The starting design is a helical minibinder of 63 residues. It sits against a NimA-like nitroimidazole reductase from Curtobacterium, an FMN-containing flavoprotein of the pyridoxamine 5'-phosphate oxidase superfamily.

Target sequence: MSPDELDGAESPVLRLTPDQCWTHLHRSRLGRIAMIRDGEVEILPVNYVSVDRSIHFATSSSVILAAVEAGVDVAFEVDEHDGWTAWSVIAHGLPERTDEEPPAGYEIRSLLPTPKLAHVRIVPTSITGRLFDQQPFEPATGTGS

Starting binder sequence: LTEEEIERALLIAELAELAAELGSFEEIYDQFIKNNPGKDLKFLEETFIIWYRAYMEYLRRNR

Folding the sequences together gives this model.
Amino acid sequence: MSPDELDGAESPVLRLTPDQCWTHLHRSRLGRIAMIRDGEVEILPVNYVSVDRSIHFATSSSVILAAVEAGVDVAFEVDEHDGWTAWSVIAHGLPERTDEEPPAGYEIRSLLPTPKLAHVRIVPTSITGRLFDQQPFEPATGTGS
Amino acid sequence: LTEEEIERALLIAELAELAAELGSFEEIYDQFIKNNPGKDLKFLEETFIIWYRAYMEYLRRNR
């Protein structure tokens, strides 16, 4: 591999503002929570919903619930891509267990089938994001009528 | 041209105007989104990247 082929192909086009980060989080439903546990990095996928500036998910994971009990900061990451764009957002904060319902007019749906899930909320202390240019793929045939 | 193709072409023209006035891609993107409230964000971002790619290709060819 030549030195020229080691160039990063995924340089960001721009950095998103916090408001723009939240706009992206509100449109997605799958993320990853990362934390350090007993000196090791743990990363787990979660189905989530973002409301206002909060991240919500339900879990039975002992790893996540241990982080809640220990008061450990976590990283929460979401990314999506299509044939033209990709974006990623990373938020940091303390996860907390809650039994409060979301605000009126909002309904959180359990994305997992188990009825014994604990509800976890993250109100991040920092949020950053980036927009990327993806390589184009064959465009879908437009069939406007 | 479809309605979508016409809308994208008009948005690309707007991006070209913003690029003549603003000094960074962050500023161009921010103003572009703000100028088009209520439009689908995915469509706007795709349009922005289509414009960005063409713009960067033009710059590379005209060094």
């Amino acid at each position: 591999m030549s030195p020229d082929e080691l160039d990063g192909a995924e340089s960001p086009v721009l950095r998103l503002t916090p408001d723009q980060c939240w706009t992206h989080l509100h449109r997605s439903r799958l993320g990853r929570i990362a934390m350090i546990r007993d000196g090791e990095v743990e990363i787990l996928p979660v189905n989530y919903v973002s409301v206002d500036r909060s991240i919500h998910f339900a879990t039975s994971s002992s790893v996540i619930l241990a982080a809640v009990e220990a008061g450990v900061d976590v990283a929460f990451e979401v990314d999506e891509h299509d044939g033209w764009t990709a974006w990623s957002v990373i938020a940091h904060g303390l996860p907390e267990r809650t039994d409060e319902e979301p605000p009126a007019g909002y309904e959180i749906r359990s994305l997992l089938p188990t009825p014994k899930l604990a509800h976890v909320r993250i109100v991040p202390t920092s949020i950053t994001g980036r927009l990327f240019d993806q390589q184009p793929f064959e465009p879908a045939t437009g069939t406007g009528s | 041209l479809t309605e979508e193709e016409i809308e994208r072409a008009l948005l690309i023209a707007e991006l070209a105007e913003l690029a003549a006035e603003l000094g960074s891609f962050e500023e161009i993107y921010d103003q572009f989104i703000k100028n088009n409230p209520g439009k689908d964000l995915k469509f706007l971002e795709e349009t922005f990247i289509i414009w960005y790619r063409a713009y960067m290709e033009y710059l590379r060819r005209n060094r």

All structures and binding effects described here are computed by a prediction model, with none measured at the bench.

The binder meets the target with its second and third helices. From helix 2, Glu26 and Tyr29 lie along the target loop that carries Leu14, Arg15 and Leu16. Early in helix 3, Leu41 and Glu45 face the target helix around His24, while further along, Phe48, Ile49, Ile50, Tyr52 and Arg53 cover a surface that includes the target's Val13, Leu14, Trp84 and Asp133. Each design below makes one change to the template, meaning the best design so far, and is compared with it.

The first design changes isoleucine 49 to valine in helix 3, where the isoleucine rests against the target's Val13, Thr85 and Asp133. Computed binding goes down, and the template is kept. The model cannot place this binder reliably, so the valine's contacts are unknown. Valine is one carbon smaller, which suggests that the full length of isoleucine helps fill this site.

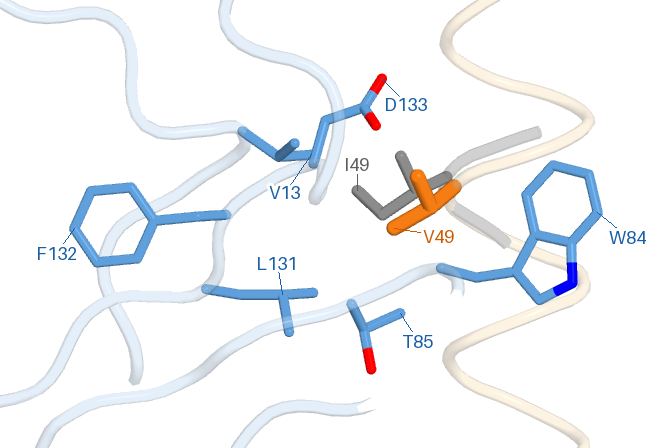
Isoleucine 49 (gray) to valine (orange), with target residues including Val13, Thr85 and Asp133 in blue. Here and below, any dashes link polar atoms that lie close in one sampled model; the description keeps to bonds found in a majority of the models.

Changing isoleucine 49 to lysine alters the same contact with the target's Val13, Thr85 and Asp133. This is predicted to be severely damaging, and no dependable arrangement of the complex emerges. A charged amine is costly to remove from water, and the nearby target aspartate apparently does not compensate.

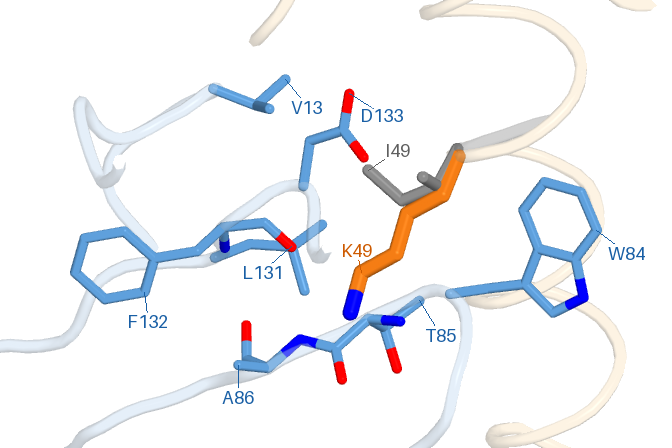
Isoleucine 49 to lysine, overlaid on the template's pose near target Val13, Thr85 and Asp133.

One position earlier, phenylalanine 48 to glutamine replaces a ring that touches the target's Leu14. The modelled interaction gets much weaker, and the binder's position becomes uncertain. A flexible, polar amide is probably a poor substitute for a broad nonpolar face against leucine.

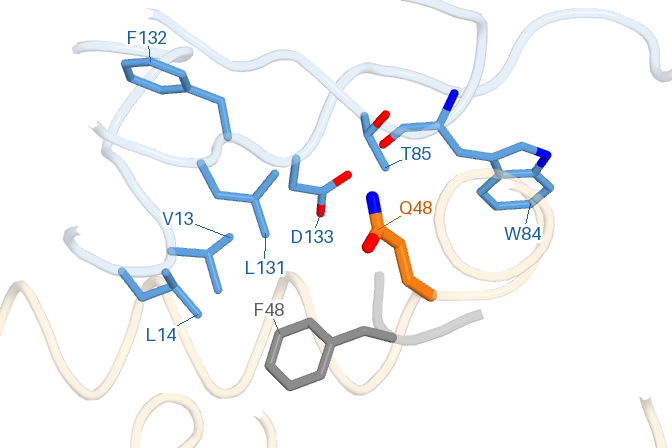
Phenylalanine 48 to glutamine, overlaid on the template's pose near target Val13, Leu14 and Leu131.

In helix 2, the next design changes tyrosine 29 to valine. The tyrosine spans the target's Leu14, Leu16, Gln20 and Leu131. This design underperforms badly in silico and yields no trustworthy contacts. Valine is hydrophobic, like the leucines, but is likely too short to reach across them.

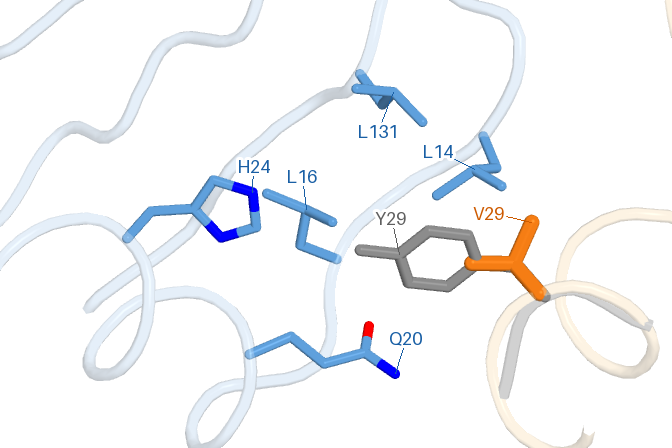
Tyrosine 29 to valine, overlaid on the template's pose near target Leu14, Leu16 and Leu131.

Tyrosine 29 to isoleucine puts a somewhat longer branched side chain in place of the ring on that same patch. The change is predicted to destabilize the complex greatly, again leaving the placement unresolved. Hydrophobicity alone seems insufficient. Both isoleucine and valine lack a flat ring, and both branch close to the backbone, which may fit poorly here.

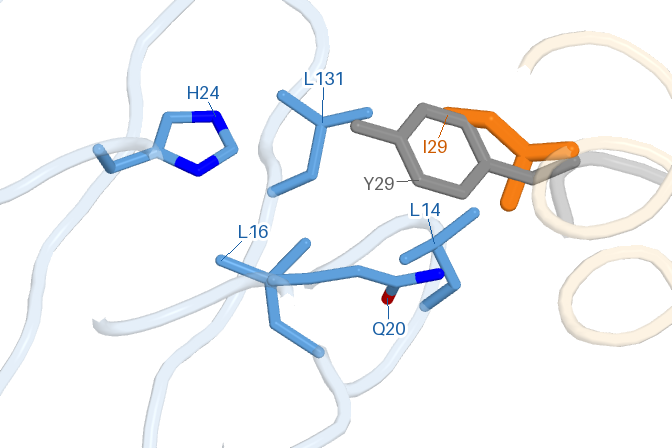
Tyrosine 29 to isoleucine, overlaid on the template's pose near target Leu14, Gln20 and Leu131.

Tyrosine 29 to phenylalanine removes the hydroxyl from the side chain that meets the target's Leu14, Leu16, Gln20 and Leu131. Computed binding goes up, and this design becomes the template. Phe29 keeps those partners apart from Leu16, and the binder's Phe25 now reaches target Leu14. The likely lesson is that this largely nonpolar patch suits an aromatic ring and has little use for a polar tip.

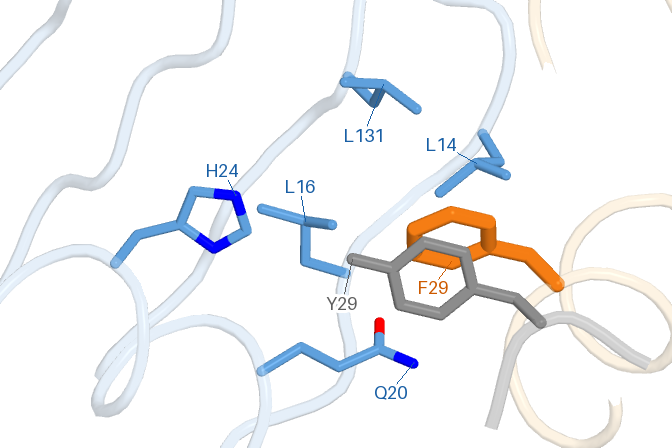
Tyrosine 29 to phenylalanine, with target Leu14, Leu16, Gln20 and Leu131.

With Phe29 in place, phenylalanine 48 to tryptophan enlarges the helix 3 ring that leans on the target's Leu14. Computed binding falls sharply, and the model settles on no clear binding geometry. The double ring may be too bulky. Together with the glutamine result, this suggests that position 48 is sensitive to both shape and polarity.

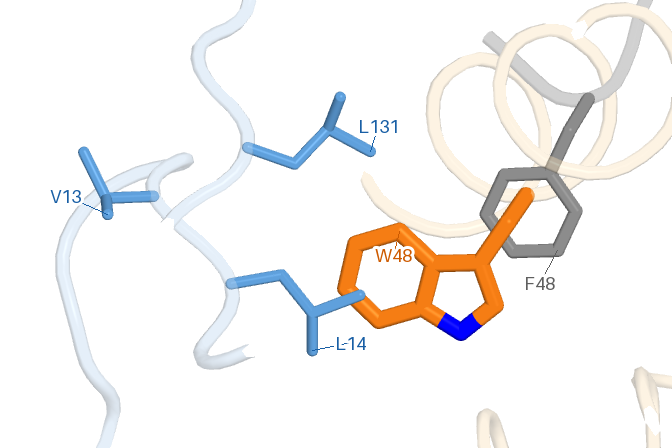
Phenylalanine 48 to tryptophan, with target Val13, Leu14 and Leu131.

Further along helix 3, methionine 56 to glutamine changes a residue that has no consistent contact with the target. It is predicted to be tolerated, with essentially unchanged binding, and is not carried forward. The glutamine finds no lasting partner either, which probably explains the indifference.

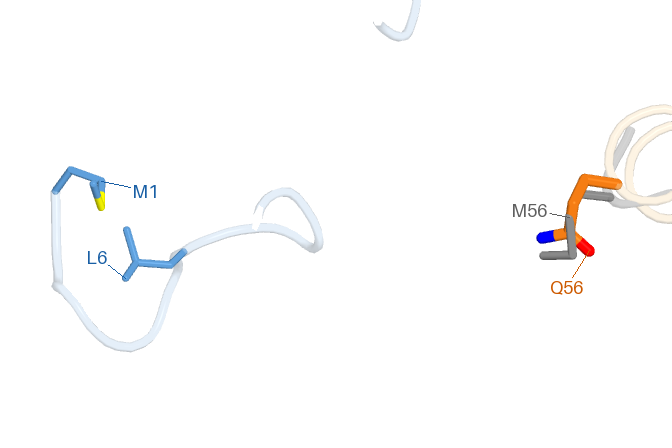
Methionine 56 to glutamine, with target Met1 and Leu6.

The next design changes glutamate 45 to phenylalanine. In the template, this helix 3 glutamate touches the target's His24 and Leu131 and forms a hydrogen bond with the histidine. The modelled interaction gets far weaker, with no reliable structure to inspect. A phenyl ring cannot make that hydrogen bond, and its bulk may add to the cost.

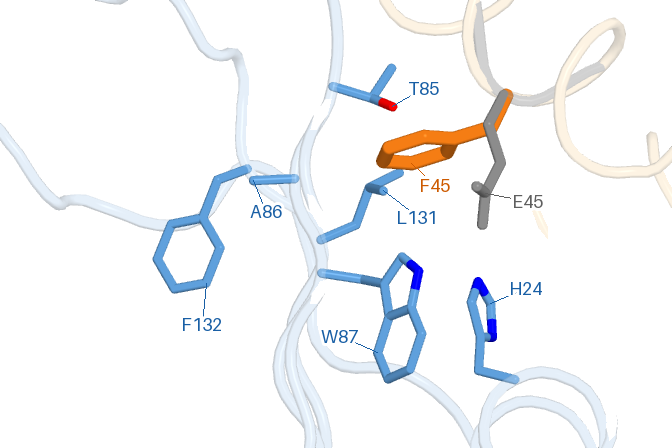
Glutamate 45 to phenylalanine, overlaid on the template's pose near target His24, Thr85 and Leu131.

A helical turn earlier, leucine 41 to aspartate introduces a negative charge where the leucine lies against the target's His24 and Arg27. This is predicted to be highly damaging, and the binder's location is left in doubt. Although aspartate can pair with arginine, it is short, offers little nonpolar surface and favors helices less than leucine does. Any of these could contribute.

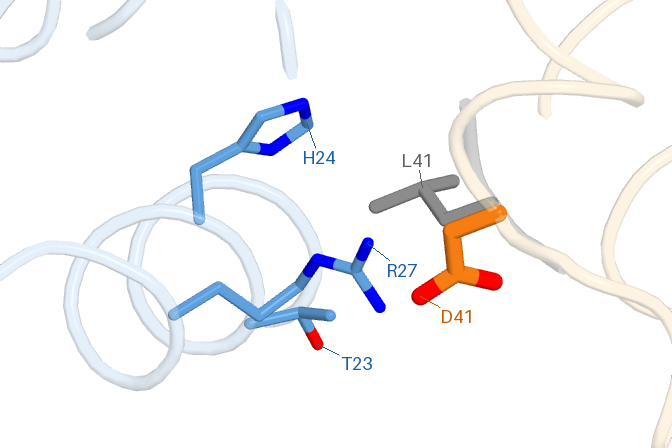
Leucine 41 to aspartate, overlaid on the template's pose near target Thr23, His24 and Arg27.

Next door, lysine 42 to tyrosine replaces a residue that, in the current template, forms a salt bridge with the target's Glu80. The design underperforms in silico and is set aside. Tyr42 lies against target His24 and Arg27, and the binder's Ile49 gains contact with target Trp84. In helix 2, however, Phe25 leaves target Leu14 and Asp30 loses its hydrogen bond to target Gln20. For tyrosine on this template, the new packing may not repay these losses and that of the salt bridge.

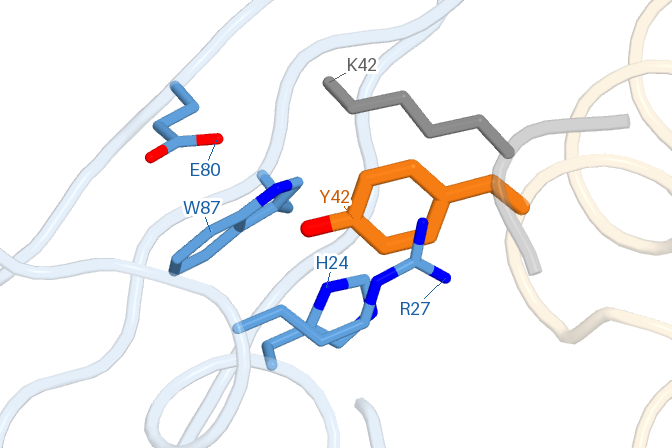
Lysine 42 to tyrosine, with target His24, Arg27, Glu80 and Trp87.

Back in helix 2, the change is glutamate 26 to glutamine. The glutamate touches the target's Leu14 and Arg15, making both a salt bridge with the arginine and a hydrogen bond to its backbone. The change is predicted to be advantageous, so Gln26 joins Phe29 in the template. Glutamine gives up the salt bridge but keeps the packing and the hydrogen bond.

The binder also shifts on the target. Its Phe29 trades target Gln20 for Leu16, its Leu41 picks up target Gln20, and its Tyr52 reaches target Pro12. The contact from binder Phe25 to target Leu14 disappears, as does the hydrogen bond from binder Asp30 to target Gln20, so neither seems essential. The benefit may come from this new seating, or from a neutral amide being easier to bury than a carboxylate.

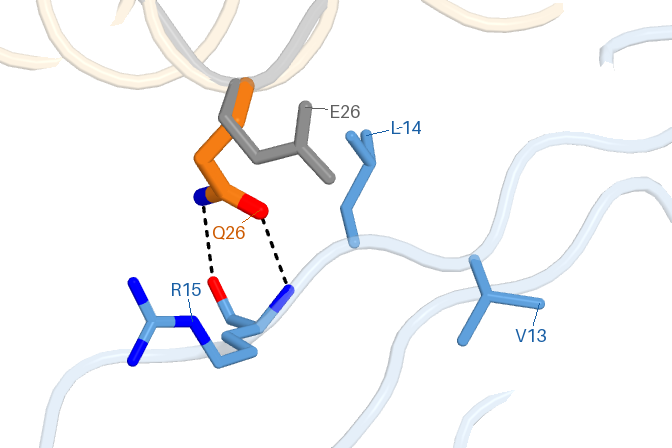
Glutamate 26 to glutamine, with the previous binder overlaid on the new pose beside target Val13, Leu14 and Arg15.

Glutamate 45 to leucine revisits the side chain that still hydrogen bonds to the target's His24 and touches its Leu131. Computed binding drops steeply, and the leucine's contacts cannot be assigned. Two differently shaped hydrophobic residues now give the same result, pointing to the polar link with the histidine as the probable missing feature.

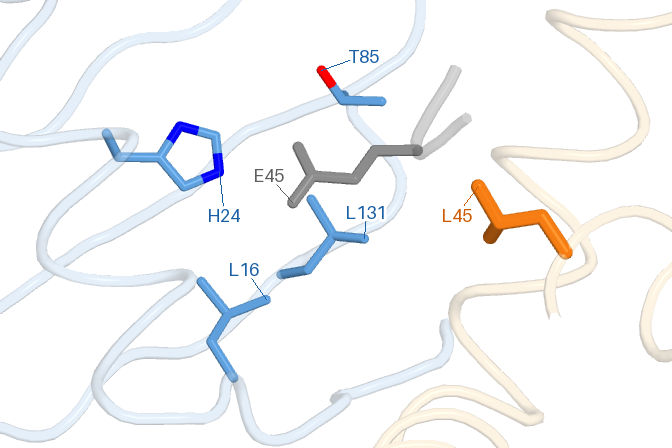
Glutamate 45 to leucine, overlaid on the template's pose near target Leu16, His24 and Leu131.

Glutamine 26 to lysine places a positive charge where the amide bonds to the backbone of target Arg15 and rests against that residue and Leu14. The change is predicted to destabilize the complex severely, and no convincing placement is found. Unlike glutamate and glutamine, lysine has no side-chain oxygen to accept a hydrogen bond, and it may also be repelled by the arginine.

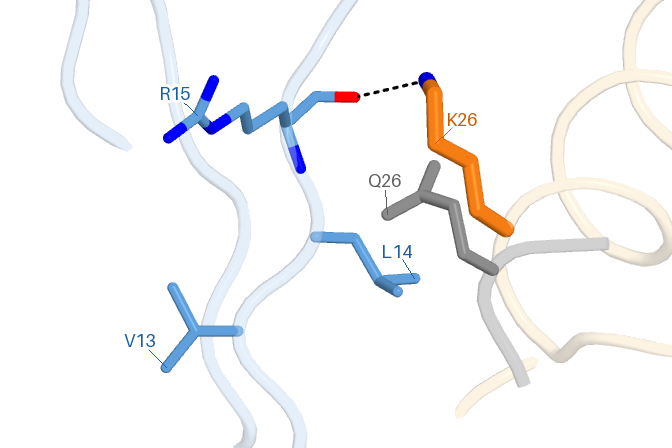
Glutamine 26 to lysine, with target Val13, Leu14 and Arg15.

Phenylalanine 29 to valine exchanges the ring that now sits among the target's Leu14, Leu16 and Leu131. The design underperforms by a wide margin in silico, without a well-defined complex. This echoes valine in the starting design and supports the inference that the leucine patch needs the reach of a ring.

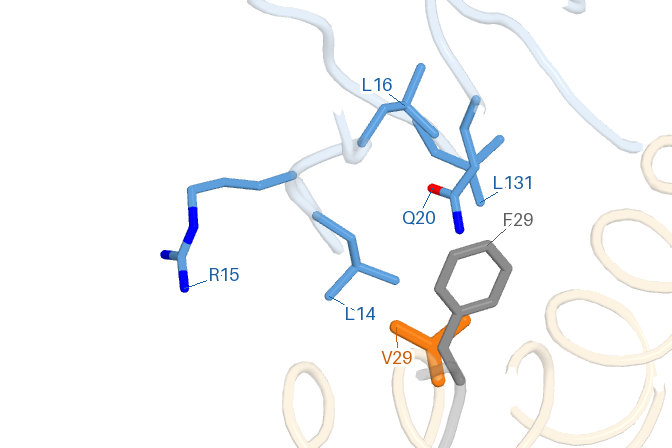
Phenylalanine 29 to valine, with target Leu14, Leu16, Gln20 and Leu131.

Leucine 41 to tyrosine changes a helix 3 residue that now meets the target's Gln20, Thr23 and His24. The modelled interaction gets weaker, so leucine stays. Tyrosine touches the same target residues, while the binder's Gln26 loses its packing against target Arg15. The larger ring may nudge the binder out of place, though the local contacts do not explain the decline.

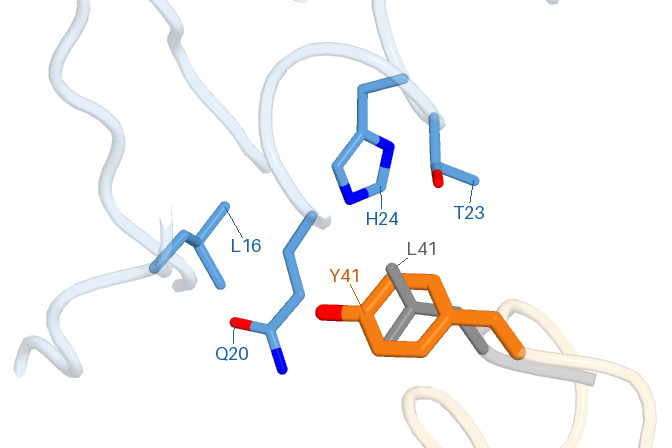
Leucine 41 to tyrosine, with target Leu16, Gln20, Thr23 and His24.

Lysine 42 to phenylalanine replaces a side chain whose salt bridge, in this template, is with the target's Asp82. The design outperforms the template in silico, and the change is kept. Phe42 lies across Thr23, His24 and Arg27 of the target helix, where its packing apparently outweighs the lost charge pair. The contrast with tyrosine could reflect a cost of the hydroxyl, but the two templates also differ at position 26, so that cause is not isolated.

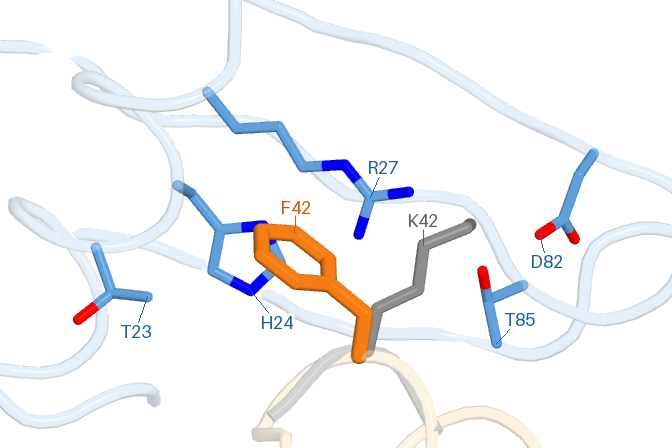
Lysine 42 to phenylalanine, with target Thr23, His24, Arg27 and Asp82.

This last design is the best overall, with computed binding far above that of the start. It carries tyrosine 29 to phenylalanine, glutamate 26 to glutamine and lysine 42 to phenylalanine.

Final binder sequence: LTEEEIERALLIAELAELAAELGSFQEIFDQFIKNNPGKDLFFLEETFIIWYRAYMEYLRRNR

The model is confident in this interface. At its edges, the binder's Ala19 and Phe25 meet target Met1, its Leu59 touches target Leu6, and its Arg63 forms a salt bridge with target Asp7.

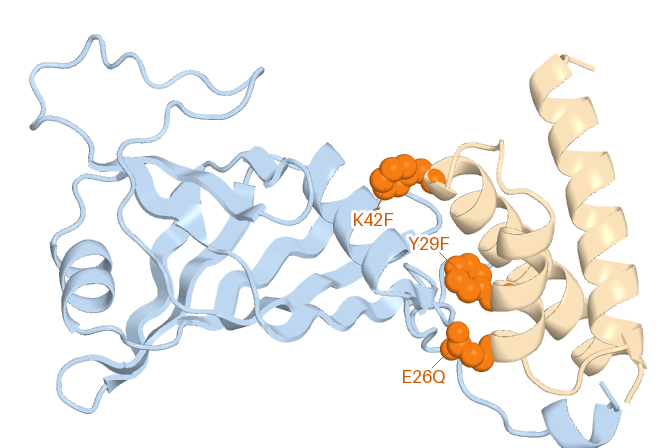
The final complex, with the target pale blue, the binder pale orange and side chains that differ from the start as orange spheres.

Against this target, the predictions favor a closely fitted nonpolar center. That means phenylalanine at binder position 29 for the target's Leu14, Leu16 and Leu131, phenylalanine at 48 for its Leu14, and isoleucine at 49 for its Trp84, Thr85 and Asp133. Leucine at 41 and phenylalanine at 42 extend the packing along the target helix. The favored polar anchors are glutamine at 26, bonded to the backbone of target Arg15, and glutamate at 45, bonded to target His24. The binder's Tyr52 and Arg53 also make hydrogen bonds to the target backbone, although no design tests their worth.

The predictions disfavor branched aliphatic residues at 29, a polar residue or larger ring at 48, a shorter or positively charged residue at 49, and hydrophobic residues at 45. They also count against lysine at 26, aspartate or tyrosine at 41, and tyrosine at 42 in the setting tried. Position 56 appears more forgiving. The modelled salt bridges at 26 and 42 can be given up, provided the replacement keeps the backbone hydrogen bond at 26 or supplies well-fitted packing at 42.